Researcher: A lone tryptophan sits on a strand of our target, the U6 snRNA-associated Sm-like protein LSm5 from Alveolata. The binder is an antibody Fv, numbered sequentially along each chain.

Target: MASISAAPSYLPLALIDKCIGSRIWVIMKGDKEIVGTLRGFDDYVNMVMDDVREYTFTPQGKKITHLESILLNGNNITMLAASALGG

Starting antibody: VH: QVQLVQSGAEVKKPGSSVKVSCKASGGTFSDFGIGWVRQAPGQGLEWVGSVDLILGTTNYARKFQGRVTITADKSSNIAYMELTSLRFEDTAVYYCARLKPVIILDTMKLIYVGFEVWGQGTTVTVSS VL: QSALTQPPSASGSPGQSVTISCTGTYNDDDNYYLVSWYQQHAGKVPKLMIFEKGVHGSGVPDRFSGSKSGNTASLTVSGLQAEDEADYYCSSFDISTGVFVFGGGTKLTVL

In silico complex, binder last:
């Protein structure tokens, strides 16, 4: 699991694991954000998501694309938040 | 469906202290942060400080450093904000709000940002 | 007191778009600040509307959006409706220090 020197760095992975089956908000490098149901992820935080809304933010406004399923490359992800805030 | 319920209104004299509580119901506190924001009459929002419930890390606005203490008890789902050496200018509504965990993937850093669920507010009046 | 500058007021007619600016007073482009936007109706508690660019509050319509360019963040409300009349606050979060700052607020009037 975690090495002696890496304890704080493994806490975020445990939180991501708790989001499996739930909506998550994924902020990508560039002008894209993804909202969808997290189905799984690997150690590199590559993610499989279902029921996806993809937001592309342009100077002319935001563009919304709906997708059934996607595979996200972890290298393109900047931030993760649990979905638009529970409750 | 988490709700935050705050303690009742307080009337305090200058130089005294106030301790406001914030209790979560309908859910768990354990993976979130709690922030405190105040609003003086007719004024804007002002951040006071925050605590995360995973690491126990506290951060305070510089204006309040030395006068504020924010604590949380995970077992009871209650957070507290204590403000000491009260002044007339501390008269305000004090809100607690839940902060969402956000993971910065480049560094695997956990932060608490976004005041997502707000308590009803606690009015603190400082008068002599 | 806030280091973020917002116009004290803004207005628009129903169906139009309005944009509210939020400008920081710092000149450090190396740090990444996270921006949030809050709506507060008179006598009510604040509500999170936007985190960075997207809608992050419960029940917040997609006609709200955020943008960032340089030291300025903006909240855009399209298809303006009467219930959008409220005070709007931006907030910045410094990832390195854990410090929040709020803007002074903007009163949005729907004409």
């Amino acid at each position: 699991m975690a090495s002696i020197s890496a304890a704080p760095s493994y806490l975020p992975l445990a939180l991501i694991d708790k989001c499996i089956g739930s909506r998550i908000w994924v902020i990508m490098k560039g002008d894209k954000e993804i909202v969808g149901t997290l189905r799984g992820f690997d150690d590199y935080v590559n993610m499989v998501m279902d029921d996806v809304r993809e937001y592309t933010f342009t100077p002319q406004g935001k563009k919304i694309t709906h997708l059934e399923s996607i595979l996200l490359n972890g290298n393109n992800i900047t931030m993760l938040a649990a979905s638009a805030l529970g409750g | 469906q988490v709700q935050l319920v705050q303690s009742g209104a307080e009337v305090k004299k200058p130089g005294s202290s106030v301790k406001v509580s914030c209790k979560a119901s309908g859910g768990t506190f354990s993976d979130f942060g709690i922030g405190w924001v105040r609003q003086a009459p007719g004024q804007g929002l002002e951040w006071v400080g925050s605590v995360d419930l995973i690491l126990g890390t506290t951060n305070y606005a510089r204006k309040f450093q030395g006068r504020v203490t924010i604590t949380a008890d995970k077992s009871s789902n209650i957070a507290y904000m204590e403000l000491t050496s009260l002044r007339f200018e501390d008269t305000a509504v004090y809100y607690c709000a839940r902060l969402k965990p956000v993971i910065i993937l480049d560094t695997m850093k956990l932060i608490y940002v976004g005041f997502e669920v707000w308590g009803q507010g606690t009015t603190v009046t400082v008068s002599s | 007191q806030s280091a973020l500058t917002q116009p004290p007021s803004a207005s628009g007619s129903p169906g139009q778009s309005v944009t509210i600016s939020c400008t920081g007073t710092y000149n450090d482009d190396d740090n990444y600040y996270l921006v949030s936007w809050y709506q507060q109706h008179a006598g009510k508690v604040p509500k999170l509307m936007i985190f960075e660019k997207g809608v992050h509050g419960s029940g917040v319509p997609d006609r709200f959006s955020g943008s960032k360019s340089g030291n300025t963040a903006s909240l855009t409300v399209s298809g303006l409706q009467a219930e959008d009349e409220a005070d709007y606050y931006c907030s910045s979060f410094d990832i390195s220090t854990g410090v929040f700052v709020f803007g002074g607020g903007t009163k949005l009037t729907v004409l």

Modeller: That tryptophan is target Trp25, which meets light His56. Heavy CDR-H3 runs along the target's Thr78 to Leu80 strand and reaches a helix carrying Pro12 and Ile16. Every structure and binding verdict here is a prediction from a modelled interface, not a measurement.

Researcher: Take isoleucine in place of light framework Phe51, which rests on target Ile27, and threonine in place of light Val55, which grazes target Lys62.

Modeller: The pair is predicted to diminish binding. Ile51 only brushes target Trp25, while Thr55 still grazes Lys62. Losing the ring's reach to Ile27 may be the cost.

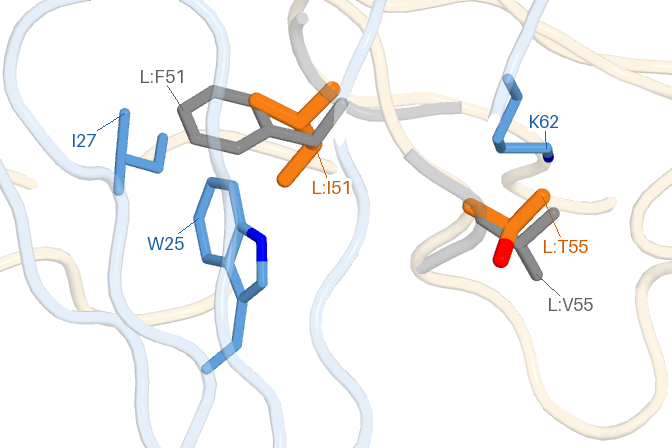
Isoleucine in place of light Phe51 and threonine in place of light Val55, with old side chains gray, new ones orange, and target Trp25, Ile27 and Lys62 blue. The close-ups each come from a single predicted structure, whose polar contacts are dashed; only those that persist from model to model count as bonds in the text.

Researcher: What about valine in place of heavy Ile103 and aspartate in place of heavy Glu116? Ile103 lies against target Pro12 and Ile16 and pairs backbones with Leu80; Glu116 has no lasting contact.

Modeller: Predicted binding diminishes sharply, and no reliable pose emerges. Valine may underfill the hydrophobic space beside the helix, though the substitutions cannot be separated.

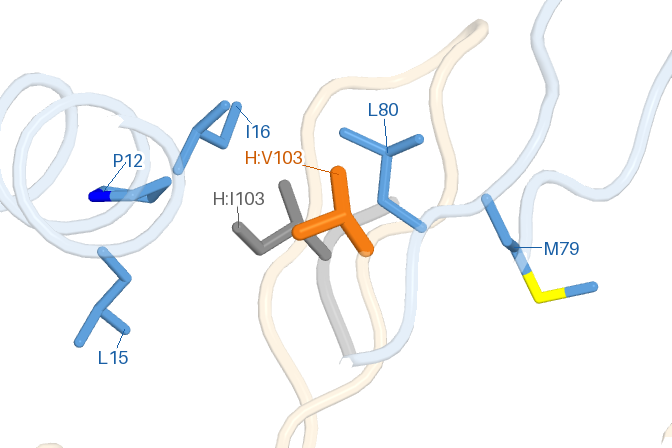
Valine in place of heavy Ile103, overlaid on the parent's pose near target Pro12, Ile16 and Leu80.

Researcher: Consider tyrosine in place of heavy Asp31 and glutamine in place of light Lys53. Asp31 touches target Leu15 and forms a salt bridge with Lys18; Lys53 bridges to the target's own Asp31 and touches Phe57.

Modeller: This step is predicted to diminish binding greatly. Tyr31 leans on Lys18, while Gln53 keeps Phe57 and hydrogen-bonds through its backbone to target Glu33. Neutral residues cannot replace the salt bridges, which probably hurts, and light His56 also loses its hydrogen bond to Trp25.

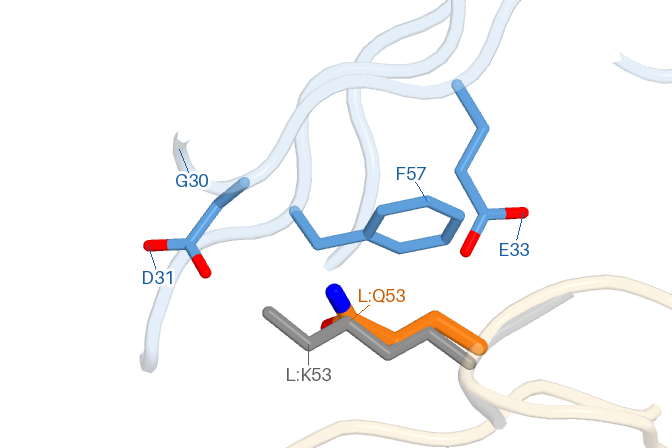
Glutamine in place of light Lys53, near target Asp31, Glu33 and Phe57.

Researcher: Now threonine in place of heavy Val102, glycine in place of heavy Leu110 and glutamine in place of heavy Glu116. Val102 contacts target Met79, Leu110 covers Leu11 and Leu15, and Glu116 is free.

Modeller: Binding is predicted to diminish steeply, leaving no trustworthy pose. Adding polarity beside Met79 while uncovering the helix leucines plausibly undermines the hydrophobic packing.

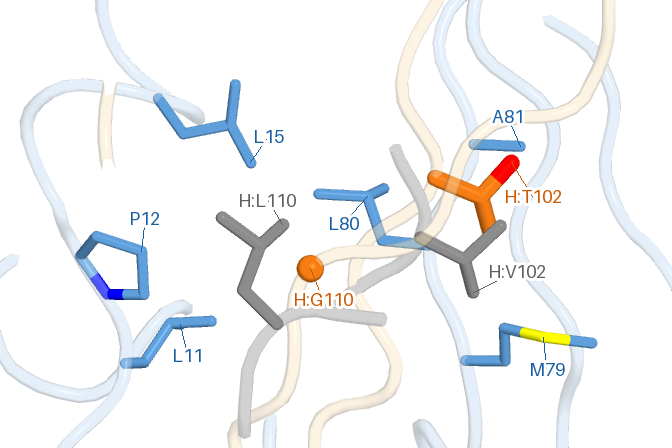
Threonine in place of heavy Val102 and glycine in place of heavy Leu110, with target Leu11, Leu15 and Met79.

Researcher: Suppose tyrosine in place of heavy Asp31, Lys18's partner, comes with arginine in place of the free heavy Glu116 and alanine in place of light Gly54, which skims target Glu33 and Phe57.

Modeller: They are predicted to diminish binding. Tyr31 contacts Leu15 and Lys18, Arg116 grazes target Gly87, and Ala54 skims the same neighbours. The Lys18 salt bridge and the His56 hydrogen bond vanish again, and either loss could matter.

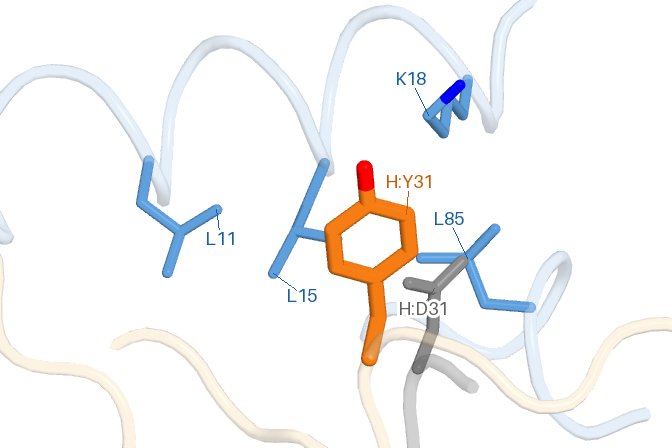
Tyrosine in place of heavy Asp31, beside target Leu15 and Lys18.

Researcher: How about tyrosine in place of heavy Leu55, lysine in place of light Tyr32 and valine in place of light Lys53? Only Lys53 has steady contacts, with target Asp31 and Phe57.

Modeller: The prediction is heavily diminished binding. The pose shifts, and light His56 leaves Trp25. Val53 only brushes target Glu33, Tyr55 grazes target Ala7, and Lys32 stays unengaged. Valine lacks lysine's charge and reach, a possible cause.

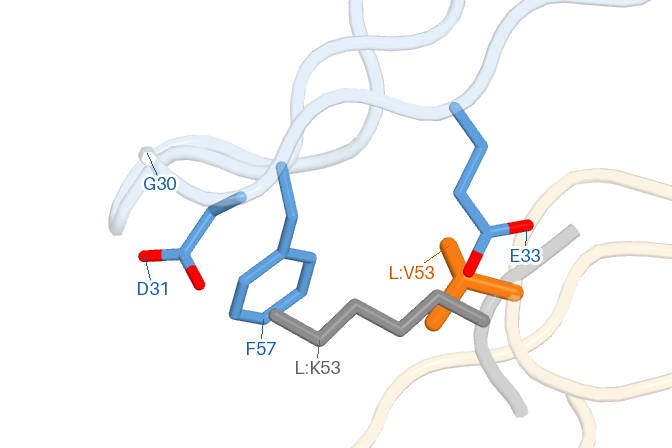
Valine in place of light Lys53, near target Asp31, Glu33 and Phe57.

Researcher: Take glycine in place of heavy Ile103, leucine in place of light Phe51 and aspartate in place of light Gly54. The originals meet target Pro12, Ile16 and Leu80; Ile27; and, faintly, Glu33 and Phe57, respectively.

Modeller: Predicted binding is much diminished, with no dependable pose. Glycine removes the side chain facing the helix, and aspartate may repel Glu33. The starting antibody remains the parent sequence.

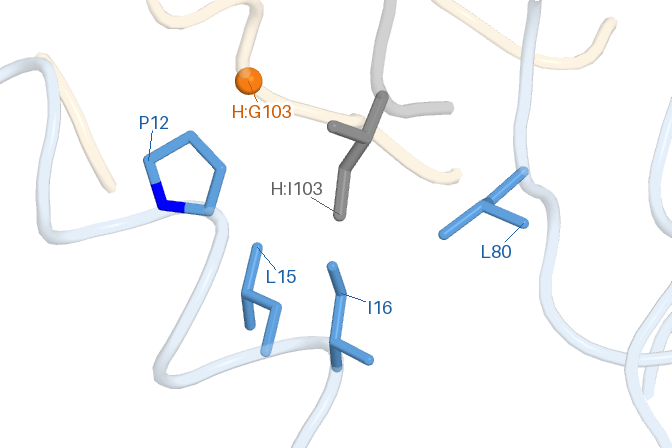
Glycine in place of heavy Ile103, overlaid on the parent's pose near target Pro12, Ile16 and Leu80.

Researcher: And glutamine in place of heavy Lys100, which lies against target Ala81?

Modeller: That is predicted to boost binding, and it enters the parent sequence. Gln100 hydrogen-bonds to target Ser83. A neutral amide probably suits this uncharged stretch better than lysine's charge.

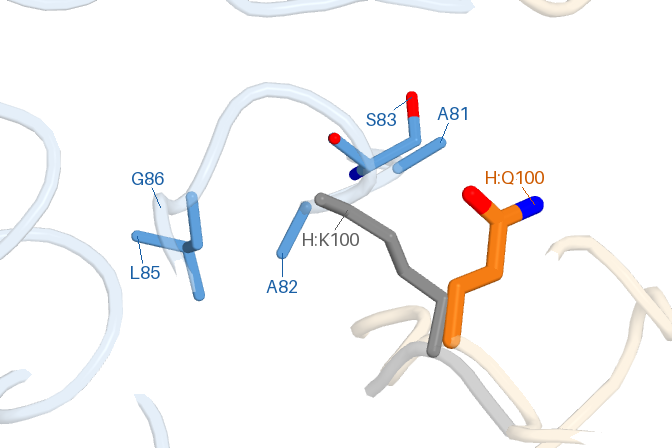
Glutamine in place of heavy Lys100, beside target Ala81, Ala82 and Ser83.

Researcher: What of isoleucine in place of light Lys53, the partner of target Asp31 and Phe57?

Modeller: On its own, it is predicted to diminish binding. Ile53 keeps Phe57 and bonds through its backbone to Glu33, but the salt bridge goes. This acidic patch seems to prefer a positive charge, consistent with the glutamine and valine variants.

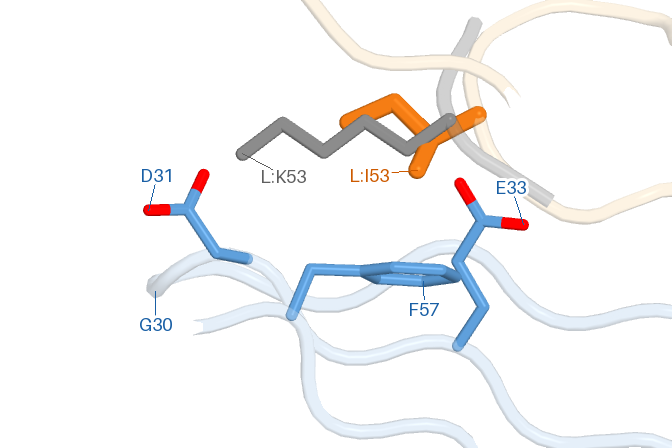
Isoleucine in place of light Lys53, near target Asp31, Glu33 and Phe57.

Researcher: Consider proline in place of light Val55, now grazing target Trp25 and Lys62, and asparagine in place of light Gly98, which has no steady contact.

Modeller: Together they boost predicted binding, and both join the parent sequence. Pro55 nestles against target Trp25 and Tyr55, while Asn98 stays unengaged. Light Glu52 gains target Ile27, and light Lys53 and His56 hydrogen-bond to Glu33, although light Asp62 loses a salt bridge to Lys62. Proline may brace CDR-L2, but its effect is not isolated.

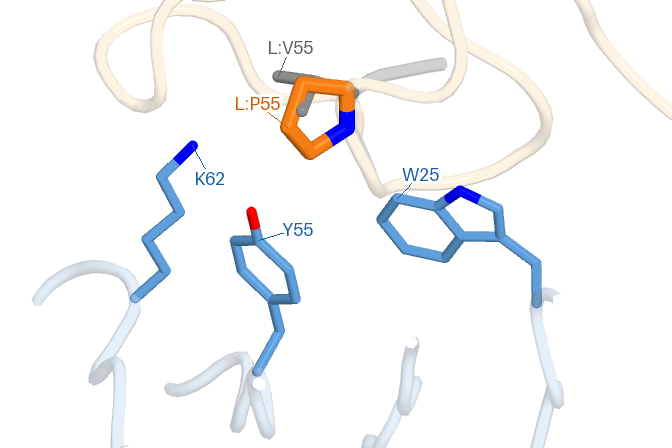
Proline in place of light Val55, with target Trp25, Tyr55 and Lys62.

Researcher: Next, lysine in place of heavy Ile104, on target Met79, and phenylalanine in place of light Pro55, on target Trp25 and Tyr55.

Modeller: Binding is predicted to diminish. Both new residues keep those partners, yet the Glu33 hydrogen bonds and Glu52's contact with Ile27 disappear. Perhaps proline's shaping of the loop matters more than ring size; charge beside Met79 could also hurt.

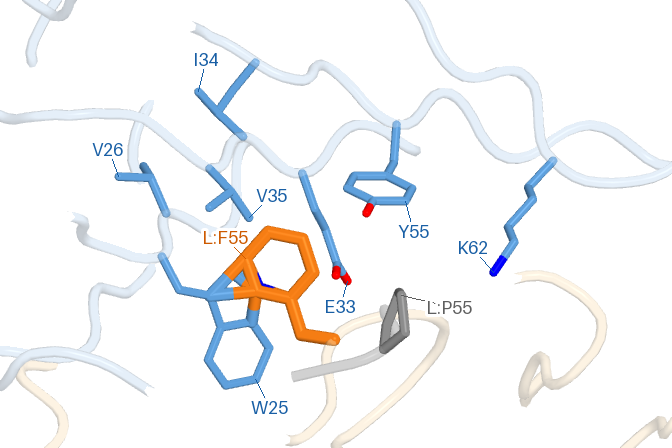
Phenylalanine in place of light Pro55, near target Trp25, Glu33 and Tyr55.

Researcher: What about serine in place of heavy Ile103, which meets target Pro12, Ile16 and Leu80, and glutamate in place of the unengaged heavy Asp106?

Modeller: Expect greatly diminished binding. Ser103 stays paired with Leu80 and hydrogen-bonds to Pro12's backbone, but loses Ile16. Glu106 only grazes target Lys29 and Thr78, and heavy Pro101 lets go of target Ala82. As with valine and glycine, the side chain at 103 may simply be too small.

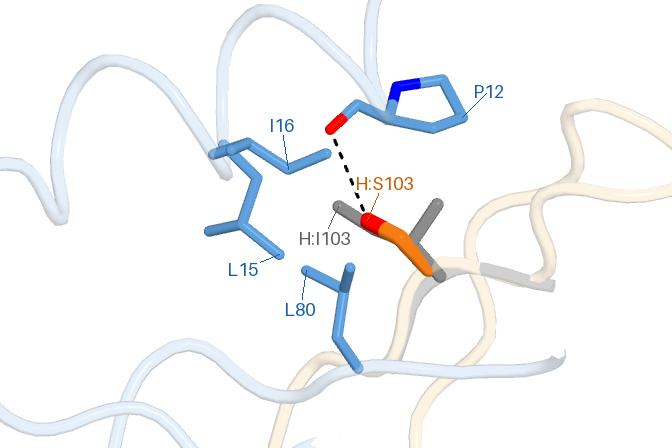
Serine in place of heavy Ile103, with target Pro12, Ile16 and Leu80.

Researcher: Take glutamate in place of heavy Pro101, which touches and pairs backbones with target Ala82, and serine in place of heavy Val102, on Met79 and Ala81.

Modeller: These are predicted to diminish binding severely, and no credible pose forms. Polar, more flexible residues probably loosen the loop where it follows the target's nonpolar strand.

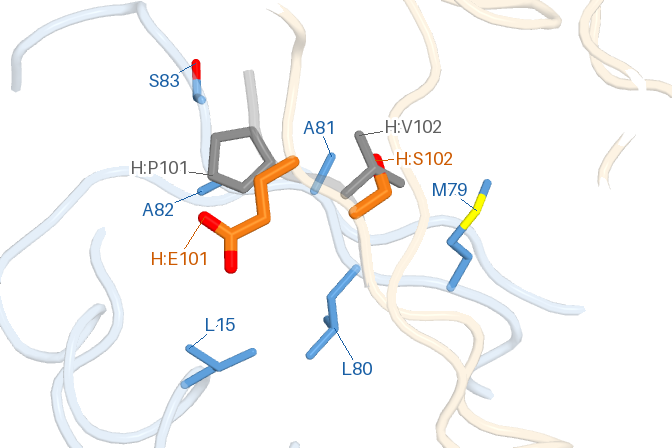
Glutamate in place of heavy Pro101 and serine in place of heavy Val102, near target Met79, Ala81 and Ala82.

Researcher: Now tyrosine in place of heavy Gly26, isoleucine in place of heavy Leu105 and glycine in place of light Asn31. Only Leu105 engages, touching target Val45, Ile77 and Leu80 and pairing backbones with Thr78.

Modeller: A boost in binding is predicted, so all three enter the parent sequence. Ile105 keeps the pairing but trades Val45 for packing against Thr78; the other two remain unengaged. Light Glu52 gains Met79, while light Pro55 loses Trp25. Isoleucine's branching may suit the strand, though indirect effects from the others are possible.

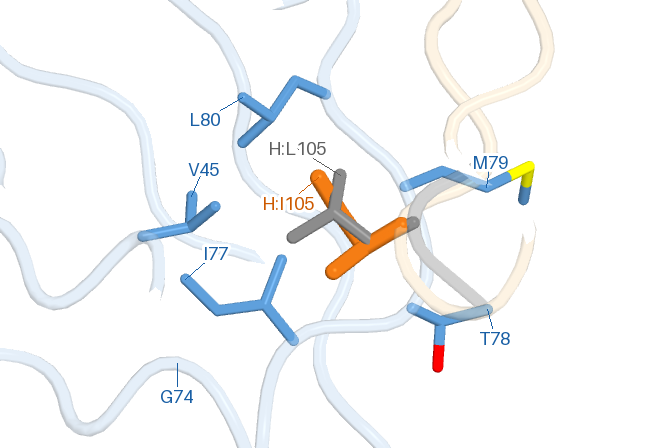
Isoleucine in place of heavy Leu105, with target Val45, Ile77, Thr78 and Leu80.

Researcher: How about glutamine in place of heavy Phe29, valine in place of heavy Ile105 and isoleucine in place of light Lys53? Phe29 touches target Lys18 and Cys19, Ile105 meets Ile77, Thr78 and Leu80, and Lys53 meets Glu33 and Phe57.

Modeller: Predicted binding diminishes markedly. Gln29 disengages, and Ile53 touches Glu33 and Phe57 without the backbone bond; light His56 loses its Glu33 bond too. Val105 keeps its partners and adds Val45, so the other substitutions are likelier causes.

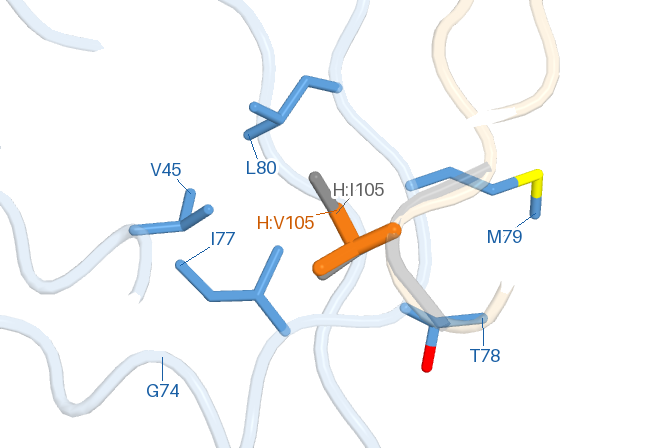
Valine in place of heavy Ile105, with target Val45, Ile77, Thr78 and Leu80.

Researcher: Which design comes out best?

Modeller: The one carrying heavy Tyr26, Gln100 and Ile105 with light Gly31, Pro55 and Asn98. It is predicted to bind far better than the start, with a confidently modelled interface. There, Gln100 rests on target Ala81, and heavy Glu116 takes the hydrogen bond to Ser83.

Its sequence: VH: QVQLVQSGAEVKKPGSSVKVSCKASYGTFSDFGIGWVRQAPGQGLEWVGSVDLILGTTNYARKFQGRVTITADKSSNIAYMELTSLRFEDTAVYYCARLQPVIIIDTMKLIYVGFEVWGQGTTVTVSS VL: QSALTQPPSASGSPGQSVTISCTGTYNDDDGYYLVSWYQQHAGKVPKLMIFEKGPHGSGVPDRFSGSKSGNTASLTVSGLQAEDEADYYCSSFDISTNVFVFGGGTKLTVL

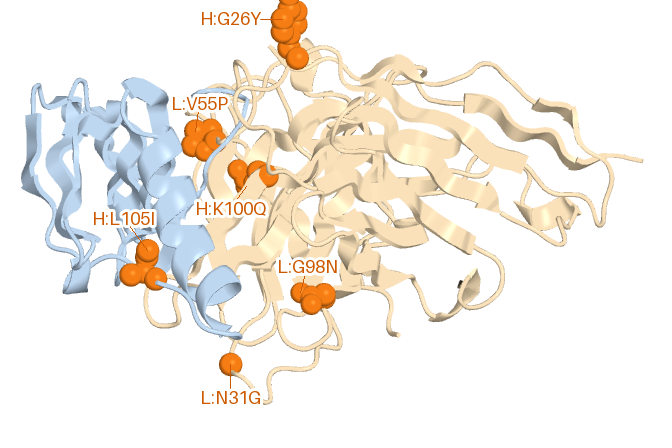
The final complex, with the target pale blue, the binder pale orange and side chains differing from the start as orange spheres.

Researcher: What does this target want from a binder?

Modeller: The predictions favor a hydrophobic CDR-H3 whose backbone pairs with target Thr78, Leu80 and Ala82. Heavy Pro101, Val102, Ile104 and Ile105 follow that stretch, while heavy Ile103, Met108 and Leu110 cover the helix. They favor neutral glutamine at heavy 100, and an aromatic ring at heavy 29 and an acid at heavy 31 near target Lys18.

On the light chain, they favor Phe51 against target Ile27, positive Lys53 by the acidic patch, Pro55 against target Tyr55, and His56 on Trp25. They argue against shrinking heavy Ile103, making the hydrophobic stretch polar, or removing the charges at heavy 31 and light 53. Most of these preferences are inferred from combined substitutions; only heavy 100 and light 53 are changed alone.